A binder that docks on exposed β-strands has a mixed chemical problem to solve: it must cover nonpolar side chains while accommodating the charged groups and backbone atoms that lie right beside them. The site considered here, on a polymer-forming cytoskeletal protein from Sphingomonadaceae, is such a surface, with isoleucine, methionine and phenylalanine set among glutamate, lysine and histidine. The binder is an antibody Fv. All structures and all changes in binding described below come from computation, and none has been measured.

Target sequence, possibly a single domain of the protein: MKLAGTYDCSLQTPLGVKTGSLVVNPSADGESFTGTLSNEMMGTVEIAHGTIDGDMLICSLDVTQPMRMTVTCEVIVDGDMLSGFVKAGMFGEMPLTGRRVS

Starting Fv: VH: QVQLVQSGAEVKKPGASVKVSCKASGYIFTDFSINWMRQAPGQGLEWMGWIYPVPPETKYADKFQGRVTFTLDTSISTAYMELSRLRSDDTAVYYCARFDFVGDDPGDYWGQGTLVTVSS VL: DVVMTQSPLSLPVTLGQPASISCRSSQSFKGEEILLFLHWYLQKPGQSPQLLIYKLSIRFSGVPDRFSGSGSGTDFTLKISRVEAEDVGVYYCMQDIMRRPTFGQGTKLEIK

In silico complex, binder last:
């Protein structure tokens, strides 16, 4: 699948740029995905269900570290490049960029 | 607590430009986009685009691409929308808004609107 | 762009009776995550739009429980179980997938 892979990502937060890894495993019909989101602070969080709409990846995660919150992610993949926004309650809207590494 | 206060009504002639301001308070201005909408008399709401403060990024609705420009002054927490080459069908109330549907207290806040009248 | 189509565009209702407003999208909202980008607004005469329902079905703070939202796929519905005088105004559905919002045309609710 053209969206499948591992992406090295950068998130611009009010506390500075945070880096992490996103793994995308599309379903057979290409309408959904599973995956993981990892960084040094939170470890690995599973994406149990995400939505694929064309080149768009959309998911919502409940995270507990450093605090309990819902995080919504909307990105577009263009070739090996990923861009979009992460929305997280009091942190607002945070630009996300990424590059496929595998 | 979150408040968006817009500049006052304007009357313009066709071919002119208008610049509407939107001063934000009660939140961290650089954490959110400011969206711009308009509403012609008796008509529905139309999204014009947004501006995100840092790093600066804009998105314009296709209909307005090339005629509208969004800018910011982060030192005074103020967003601006400039629409050029005005024509009579640009007569509308223009709104700024901050959308936030994710948090525990979603902050969908709109300015009071700015009437722009374009007449010859 | 995702086109949102409302019906009816004009809705005269007797006080105390139910009302229902439909909103149809040009794209199917497949998956629970996409439904989170569907919202409803009320614009009372002379006012800015105010949030009524967000994330498909969640009432905004202060919104009475006589308002409810539902839907899936391309079809979404706002229901008012018993219309009151303060409910007069224009109702809009809105979606903001990928931070590119679009609004329905509006439904004008009036007391007849």
């Amino acid at each position: 699948m053209k969206l499948a892979g591992t992406y090295d990502c950068s998130l611009q937060t009010p506390l500075g740029v945070k880096t992490g890894s996103l793994v995308v495993n599309p379903s057979a019909d290409g309408e959904s995905f599973t995956g993981t989101l990892s960084n040094e602070m939170m470890g690995t969080v599973e994406i149990a269900h995400g939505t694929i709409d064309g080149d768009m990846l959309i998911c919502s995660l409940d995270v507990t570290q450093p605090m309990r919150m819902t995080v919504t992610c909307e990105v577009i993949v263009d070739g090996d490049m990923l861009s979009g926004f992460v929305k997280a309650g009091m942190f607002g809207e945070m630009p996300l960029t990424g590059r496929r590494v595998s | 607590q979150v408040q968006l206060v817009q500049s006052g009504a304007e009357v313009k002639k066709p071919g002119a430009s208008v610049k509407v301001s939107c001063k934000a308070s009660g939140y961290i201005f650089t954490d959110f986009s400011i969206n711009w909408m308009r509403q012609a008399p008796g008509q529905g709401l139309e999204w014009m685009g947004w501006i995100y403060p840092v790093p600066p990024e804009t998105k314009y609705a296709d209909k307005f691409q090339g005629r509208v420009t969004f800018t910011l002054d982060t030192s005074i927490s103020t967003a601006y929308m400039e629409l050029s080459r005005l024509r009579s069908d640009d007569t509308a109330v223009y709104y700024c808004a901050r959308f936030d549907f994710v948090g525990d207290d979603p902050g969908d806040y709109w300015g009071q609107g700015t009437l722009v009248t374009v007449s010859s | 762009d995702v086109v949102m189509t409302q019906s009816p565009l004009s809705l005269p209702v007797t006080l105390g009776q139910p009302a229902s407003i439909s909103c149809r999208s040009s794209q199917s909202f497949k998956g629970e995550e996409i439904l989170l980008f569907l919202h409803w607004y009320l614009q009372k005469p002379g006012q800015s739009p105010q949030l009524l329902i967000y994330k498909l079905s969640i009432r905004f703070s202060g919104v009475p429980d006589r308002f409810s939202g539902s839907g899936s796929g391309t079809d979404f519905t706002l229901k008012i179980s018993r219309v009151e005088a303060e409910d007069v105004g224009v109702y809009y559905c809105m979606q903001d997938i990928m931070r590119r919002p679009t609004f329905g045309q509006g439904t004008k609710l009036e007391i007849k």

Residues marked HC or LC belong to the antibody's heavy or light chain, and numbering runs sequentially along each chain shown, without an antibody numbering scheme. In the starting model, CDR-L1 lies over target His49, Thr51 and Ile58, and CDR-L3 reaches from target Met56 and Ile76 across to Phe85, Lys87 and Glu93. CDR-H1 and CDR-H2 also converge on target Glu93, while CDR-H3 rests against target Lys87. Each mutant is compared with the working design, meaning the best sequence up to that point, which is initially the starting Fv.

LC Phe37Leu, in CDR-L1, is predicted to leave binding essentially unchanged. The phenylalanine lies against target Ile58, Thr72 and Glu74, and the smaller leucine keeps Ile58 and Glu74 but no longer reaches Thr72. Elsewhere, LC Glu33 picks up target Ile58, LC Ile34 picks up target Asp53, and a salt bridge forms between LC Asp96 and target Lys87, while the one between LC Lys30 and target Glu31 disappears. An aliphatic side chain thus seems an adequate substitute for the ring, but it offers no advantage, and phenylalanine stays.

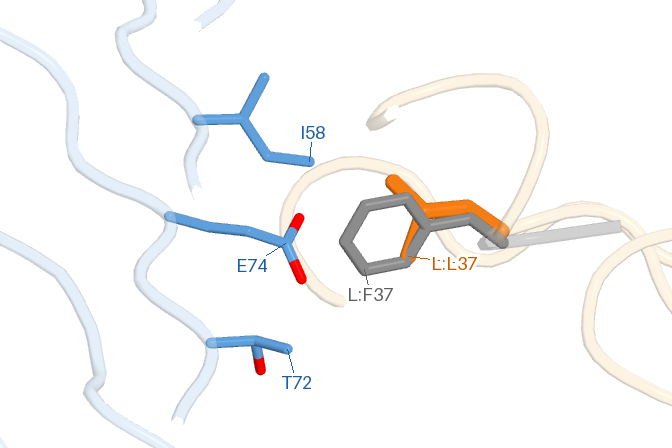
LC Phe37Leu, with the old side chain in gray, the new one in orange, and target Ile58, Thr72 and Glu74 in blue. The close-ups each come from a single predicted structure, whose polar contacts are dashed; a bond that most other predictions lack is treated as absent in the text.

The CDR-H1 swap HC Ser33Asn is predicted to diminish binding sharply. Serine hydrogen-bonds to target Glu93 through both its backbone and its hydroxyl, whereas the mutant cannot be placed on the target with confidence. Asparagine can also donate hydrogen bonds, so the likely difficulty is geometric: its longer side chain may not fit where a small hydroxyl sits close to the glutamate. Serine is retained.

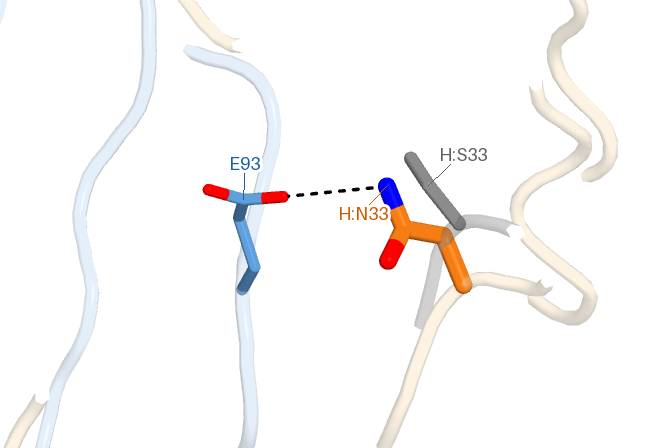
HC Ser33Asn beside target Glu93.

For HC Gly103Asn, in CDR-H3, the prediction is greatly diminished binding. The glycine only grazes target Gly89, and the mutant yields no dependable model of the complex, so direct contacts do not explain the loss. Glycine may permit a loop conformation, or a close approach to the target, that a side chain obstructs. The swap is dropped.

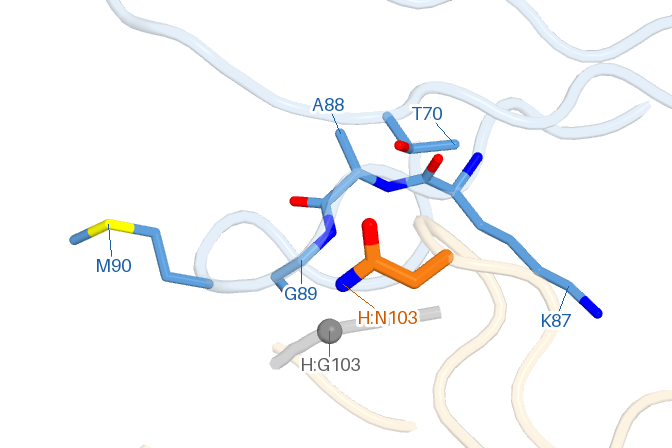
HC Gly103Asn laid onto the working design's pose, near target Thr70, Lys87, Ala88, Gly89 and Met90.

LC Glu33Arg reverses a charge in CDR-L1 and is predicted to diminish binding severely. The glutamate hydrogen-bonds to target His49 and Thr51 and lies along His49, Gly50 and Cys59. With arginine, the bound arrangement becomes too uncertain to describe. A carboxylate accepts hydrogen bonds whereas a guanidinium donates them, so the bulkier, positive residue is probably a poor partner for this polar patch. The working design keeps glutamate.

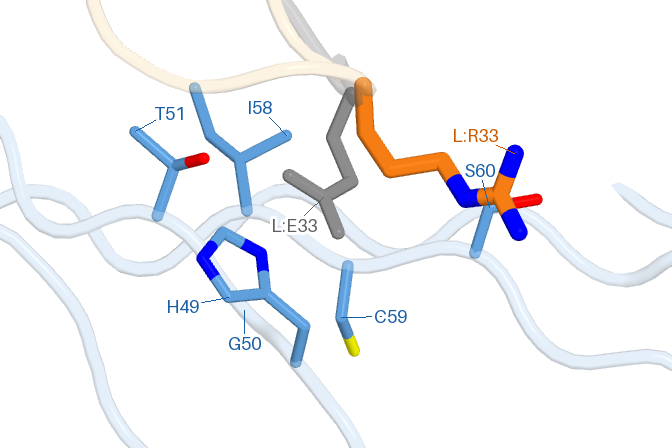
LC Glu33Arg superimposed on the working design's pose, with target His49, Gly50, Thr51, Ile58, Cys59 and Ser60.

In CDR-L3, LC Asp96Asn is predicted to diminish binding by a wide margin. The aspartate makes only glancing contact with target Glu74 and Lys87, and no reliable docked structure emerges for the mutant. Since the swap preserves size while removing charge, the aspartate may help to balance target Lys87 or to hold its own loop in shape, although such faint contacts cannot settle the matter. Aspartate stays.

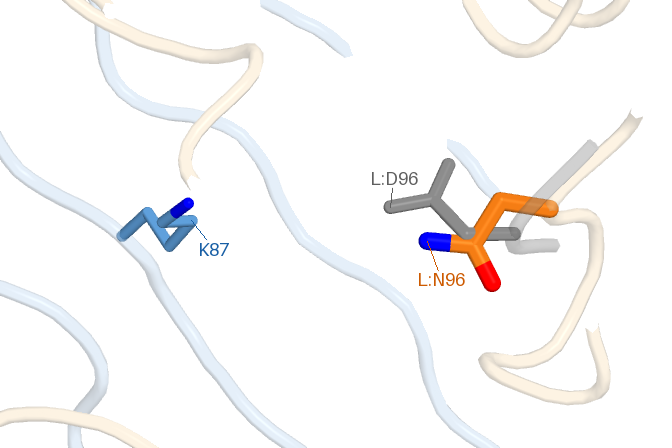
LC Asp96Asn and target Lys87.

Binding is predicted to be much diminished by LC Met98Trp, also in CDR-L3. Methionine nestles among target Met56, Glu74, Val75 and Ile76, and its backbone hydrogen-bonds to Glu74. The tryptophan mutant has no well-defined position on the target. Both residues are hydrophobic, which points to shape as the cause: a flexible, unbranched chain can follow this surface, while a rigid indole may push the loop away and strain the backbone bond. Methionine is kept.

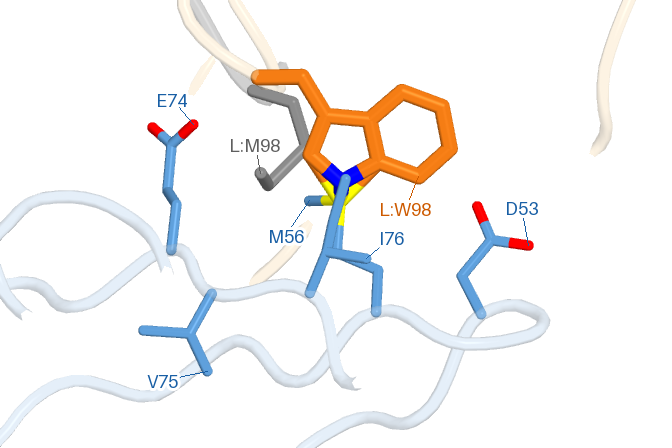
LC Met98Trp among target Asp53, Met56, Glu74, Val75 and Ile76.

LC Arg99Gly removes the neighboring CDR-L3 side chain and is predicted to diminish binding. Arginine stretches over target Phe85 and Lys87 and forms a salt bridge with target Glu93, at the price of bringing its positive charge near the lysine. Glycine can supply neither the packing nor the ion pair, and the mutant's binding mode is unresolved. Any relief from repulsion apparently fails to repay these losses, so the swap is not adopted.

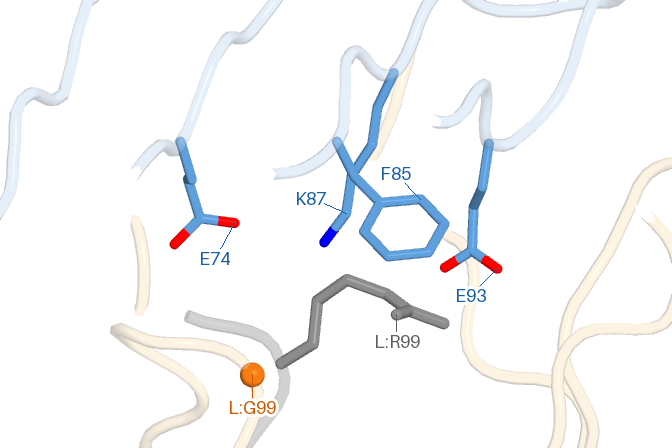
LC Arg99Gly laid onto the working design's pose, with target Glu74, Phe85, Lys87 and Glu93.

LC Glu33Gln, the exchange of a CDR-L1 acid for its amide, is predicted to diminish binding strongly. Glutamine has the length to reach target His49 and Thr51 as glutamate does, yet the mutant gives no trustworthy complex. Taken with the arginine result, this suggests that the site favors the carboxylate itself, for its charge or its strength as a hydrogen-bond acceptor, and that matching size is insufficient. Glutamate again remains.

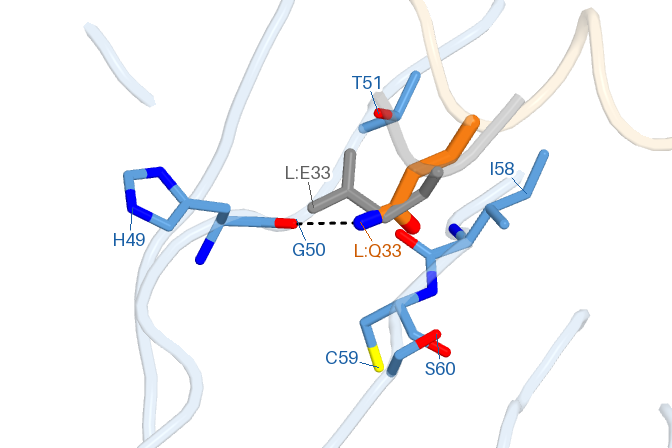
LC Glu33Gln with target His49, Gly50, Thr51, Ile58, Cys59 and Ser60.

With LC Arg99Asn, predicted binding is greatly diminished. Asparagine is polar but short and neutral, so it is unlikely to span target Phe85 and Lys87 and cannot form the salt bridge to target Glu93. The mutant is not docked reliably, and the contacts do not reveal why it fares worse than glycine. The working design is still the starting Fv.

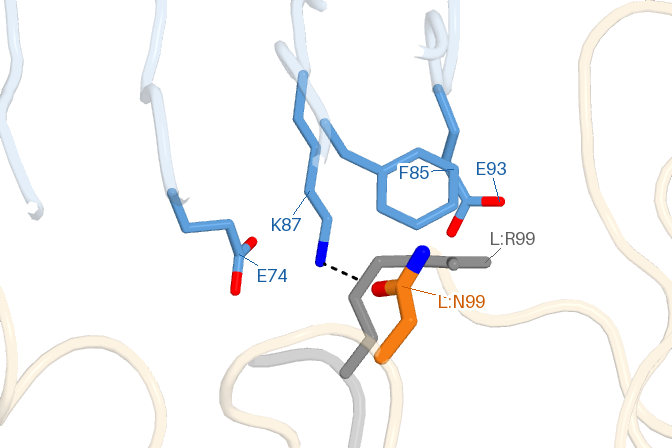
LC Arg99Asn facing target Glu74, Phe85, Lys87 and Glu93.

LC Ile34Leu, in CDR-L1, is predicted to boost binding. Both isomers rest on target Thr51 and Ile58, so no new partner accounts for the gain. Moving the branch from the β-carbon to the γ-carbon may let the side chain settle more comfortably on the same surface, or may ease the conformation of the loop. This mutant becomes the working design.

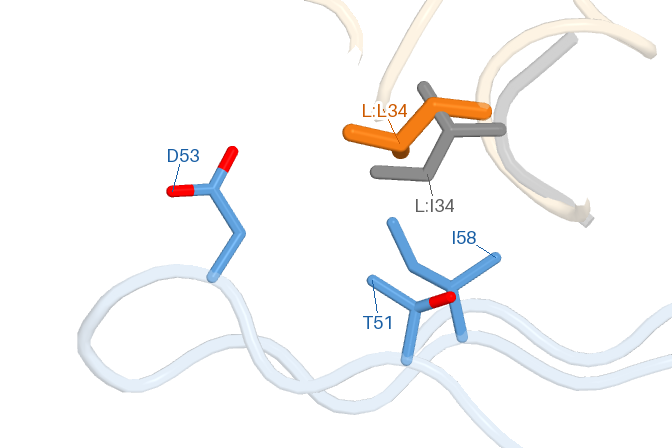
LC Ile34Leu next to target Thr51, Asp53 and Ile58.

A boost in binding is predicted for HC Val54Asn, in CDR-H2. In the working design the valine's backbone hydrogen-bonds to target Gln12, whereas the asparagine has no persistent contact with the target. The contacts therefore do not explain the improvement. One possibility is that a polar residue well suited to turns serves this edge of the interface better than a β-branched, nonpolar one. The swap is carried forward alongside LC Ile34Leu.

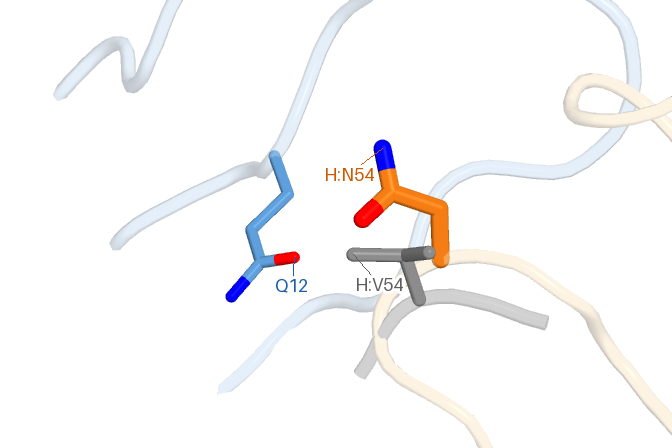
HC Val54Asn and target Gln12.

On this background, LC Arg99His is predicted to diminish binding steeply. Arginine still covers target Phe85 and Lys87 and pairs with target Glu93, while the histidine mutant finds no convincing placement. An imidazole could in principle stack against phenylalanine, but it is shorter and mostly uncharged at neutral pH, and probably cannot replace the ion pair. Arginine is retained.

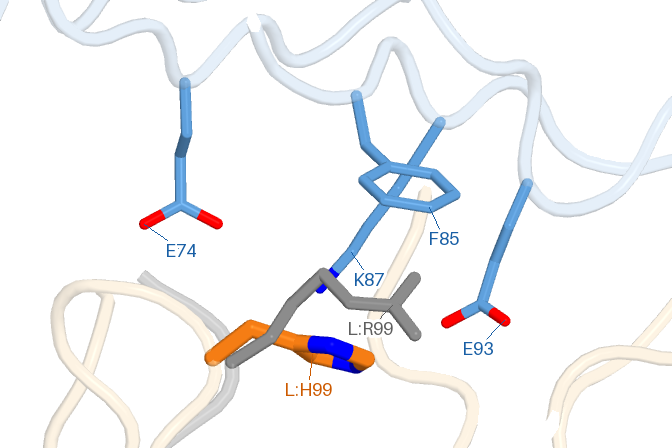
LC Arg99His superimposed on the working design's pose, beside target Glu74, Phe85, Lys87 and Glu93.

LC Arg99Leu puts a purely nonpolar side chain at the same position and is predicted to diminish binding heavily. Leucine might imitate the packing of arginine's aliphatic stem on target Phe85, but it offers nothing to target Glu93, and its actual contacts cannot be assigned with confidence. The swap is set aside. Glycine, asparagine, histidine and leucine all lack the combination of long reach and positive charge, which is the simplest reading of their shared losses.

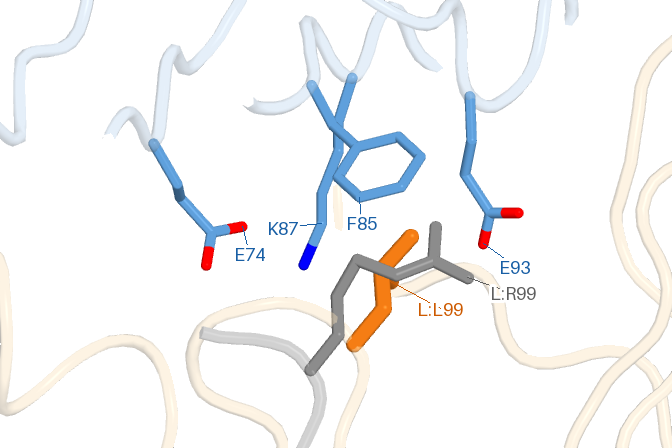
LC Arg99Leu with target Glu74, Phe85, Lys87 and Glu93.

In CDR-H1, HC Ser33Asp is predicted to diminish binding drastically. The serine hydroxyl that bonds to target Glu93 gives way to a carboxylate, and no credible bound structure results. Repulsion between the acids is plausible, but neutral asparagine also fares badly here, so added bulk and loss of the hydroxyl may be enough to explain both mutants. Serine stays in place.

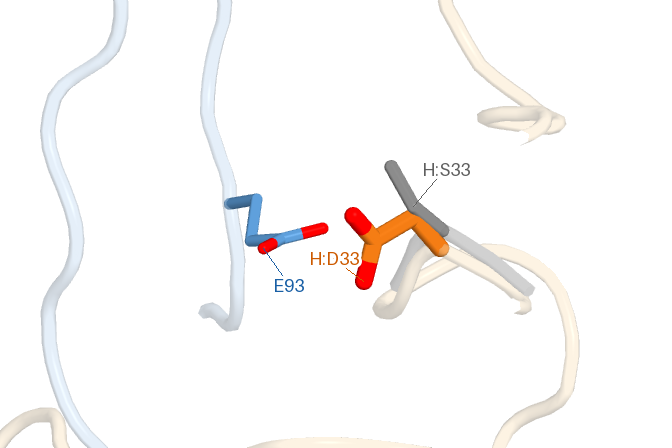
HC Ser33Asp laid onto the working design's pose, near target Glu93.

HC Asp31Pro, in the same loop, is predicted to boost binding. This position meets target Glu93 through a hydrogen bond between backbones, which survives the swap; proline lacks an amide hydrogen but can still accept through its carbonyl. Meanwhile HC Phe32 loses its packing against target Glu93, and HC Trp50 loses target Phe85, so the gain does not appear to come from added contact. Proline may steady the loop in its bound shape, and removing an acid near target Glu93 may also help. The swap joins the working design.

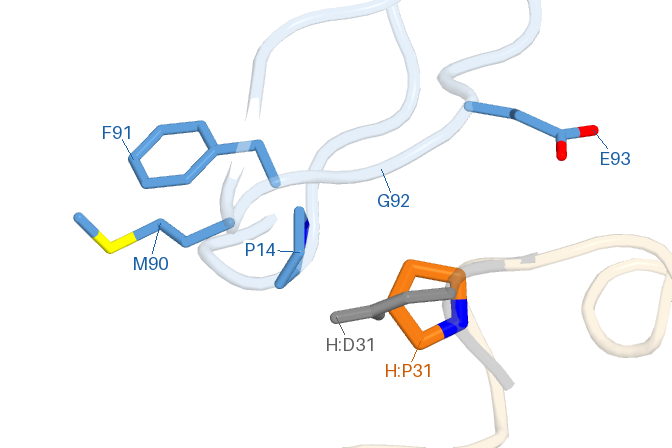
HC Asp31Pro with target Pro14, Met90, Phe91, Gly92 and Glu93.

LC Phe37Gln, in CDR-L1, is predicted to diminish binding greatly. Glutamine makes a hydrogen bond to target Glu74 but gives up the ring's packing on target Ile58, Thr72 and Glu74. The effect spreads along the loop: LC Glu32, which touches and hydrogen-bonds to target His49 in the working design, lets go of it, and LC Glu33 loses its own bond to that histidine. Given that leucine is tolerated in the starting background, this position seems to need nonpolar bulk, perhaps to seat the whole loop. Phenylalanine is kept.

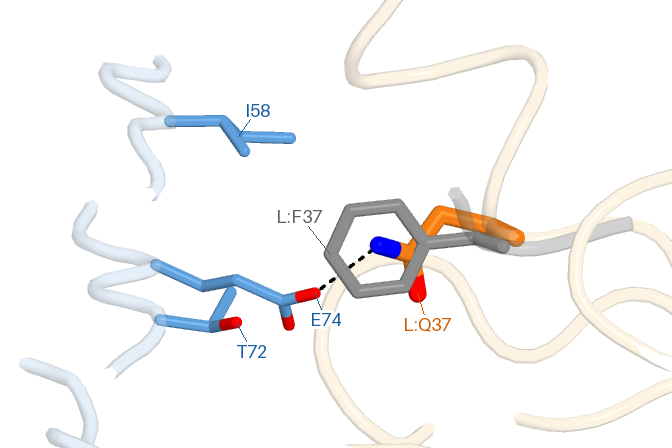
LC Phe37Gln against target Ile58, Thr72 and Glu74.

The best design of the series combines LC Ile34Leu, HC Val54Asn and HC Asp31Pro. Together these swaps are predicted to boost binding greatly over the starting Fv, and the interface is modelled with moderate confidence.

Final Fv: VH: QVQLVQSGAEVKKPGASVKVSCKASGYIFTPFSINWMRQAPGQGLEWMGWIYPNPPETKYADKFQGRVTFTLDTSISTAYMELSRLRSDDTAVYYCARFDFVGDDPGDYWGQGTLVTVSS VL: DVVMTQSPLSLPVTLGQPASISCRSSQSFKGEELLLFLHWYLQKPGQSPQLLIYKLSIRFSGVPDRFSGSGSGTDFTLKISRVEAEDVGVYYCMQDIMRRPTFGQGTKLEIK

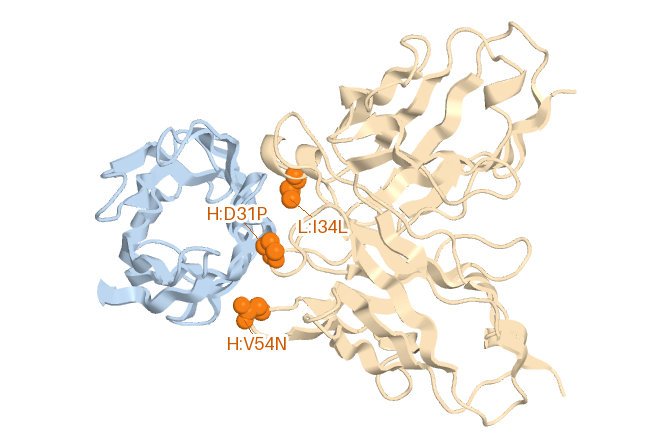
The whole final complex, with the target in pale blue, the binder in pale orange, and side chains that differ from the start as orange spheres.

The predictions favor a binder that surrounds target Glu93 with well-fitted partners. These are a small hydroxyl at HC 33, a backbone hydrogen bond from HC 31, where proline is preferred to aspartate, and a long, positive arginine at LC 99 that also covers target Phe85 and Lys87. HC Tyr52 adds packing on target Phe85 and Pro95 and a bond to the Glu93 backbone, although no mutant tests it. At target His49 and Thr51, the favored partner is the carboxylate of LC Glu33.

Between these polar anchors, the predictions favor nonpolar side chains of suitable shape: leucine at LC 34 and phenylalanine or leucine at LC 37 over target Ile58, and a flexible methionine at LC 98 against target Met56 and Ile76. They also favor HC Gly103, LC Asp96 and HC Asn54, even though these make little direct contact. The changes to avoid are enlarging HC 33 or HC 103, placing a bulky ring at LC 98, removing the charge at LC 33, LC 96 or LC 99, and trading the nonpolar packing at LC 37 for a hydrogen bond.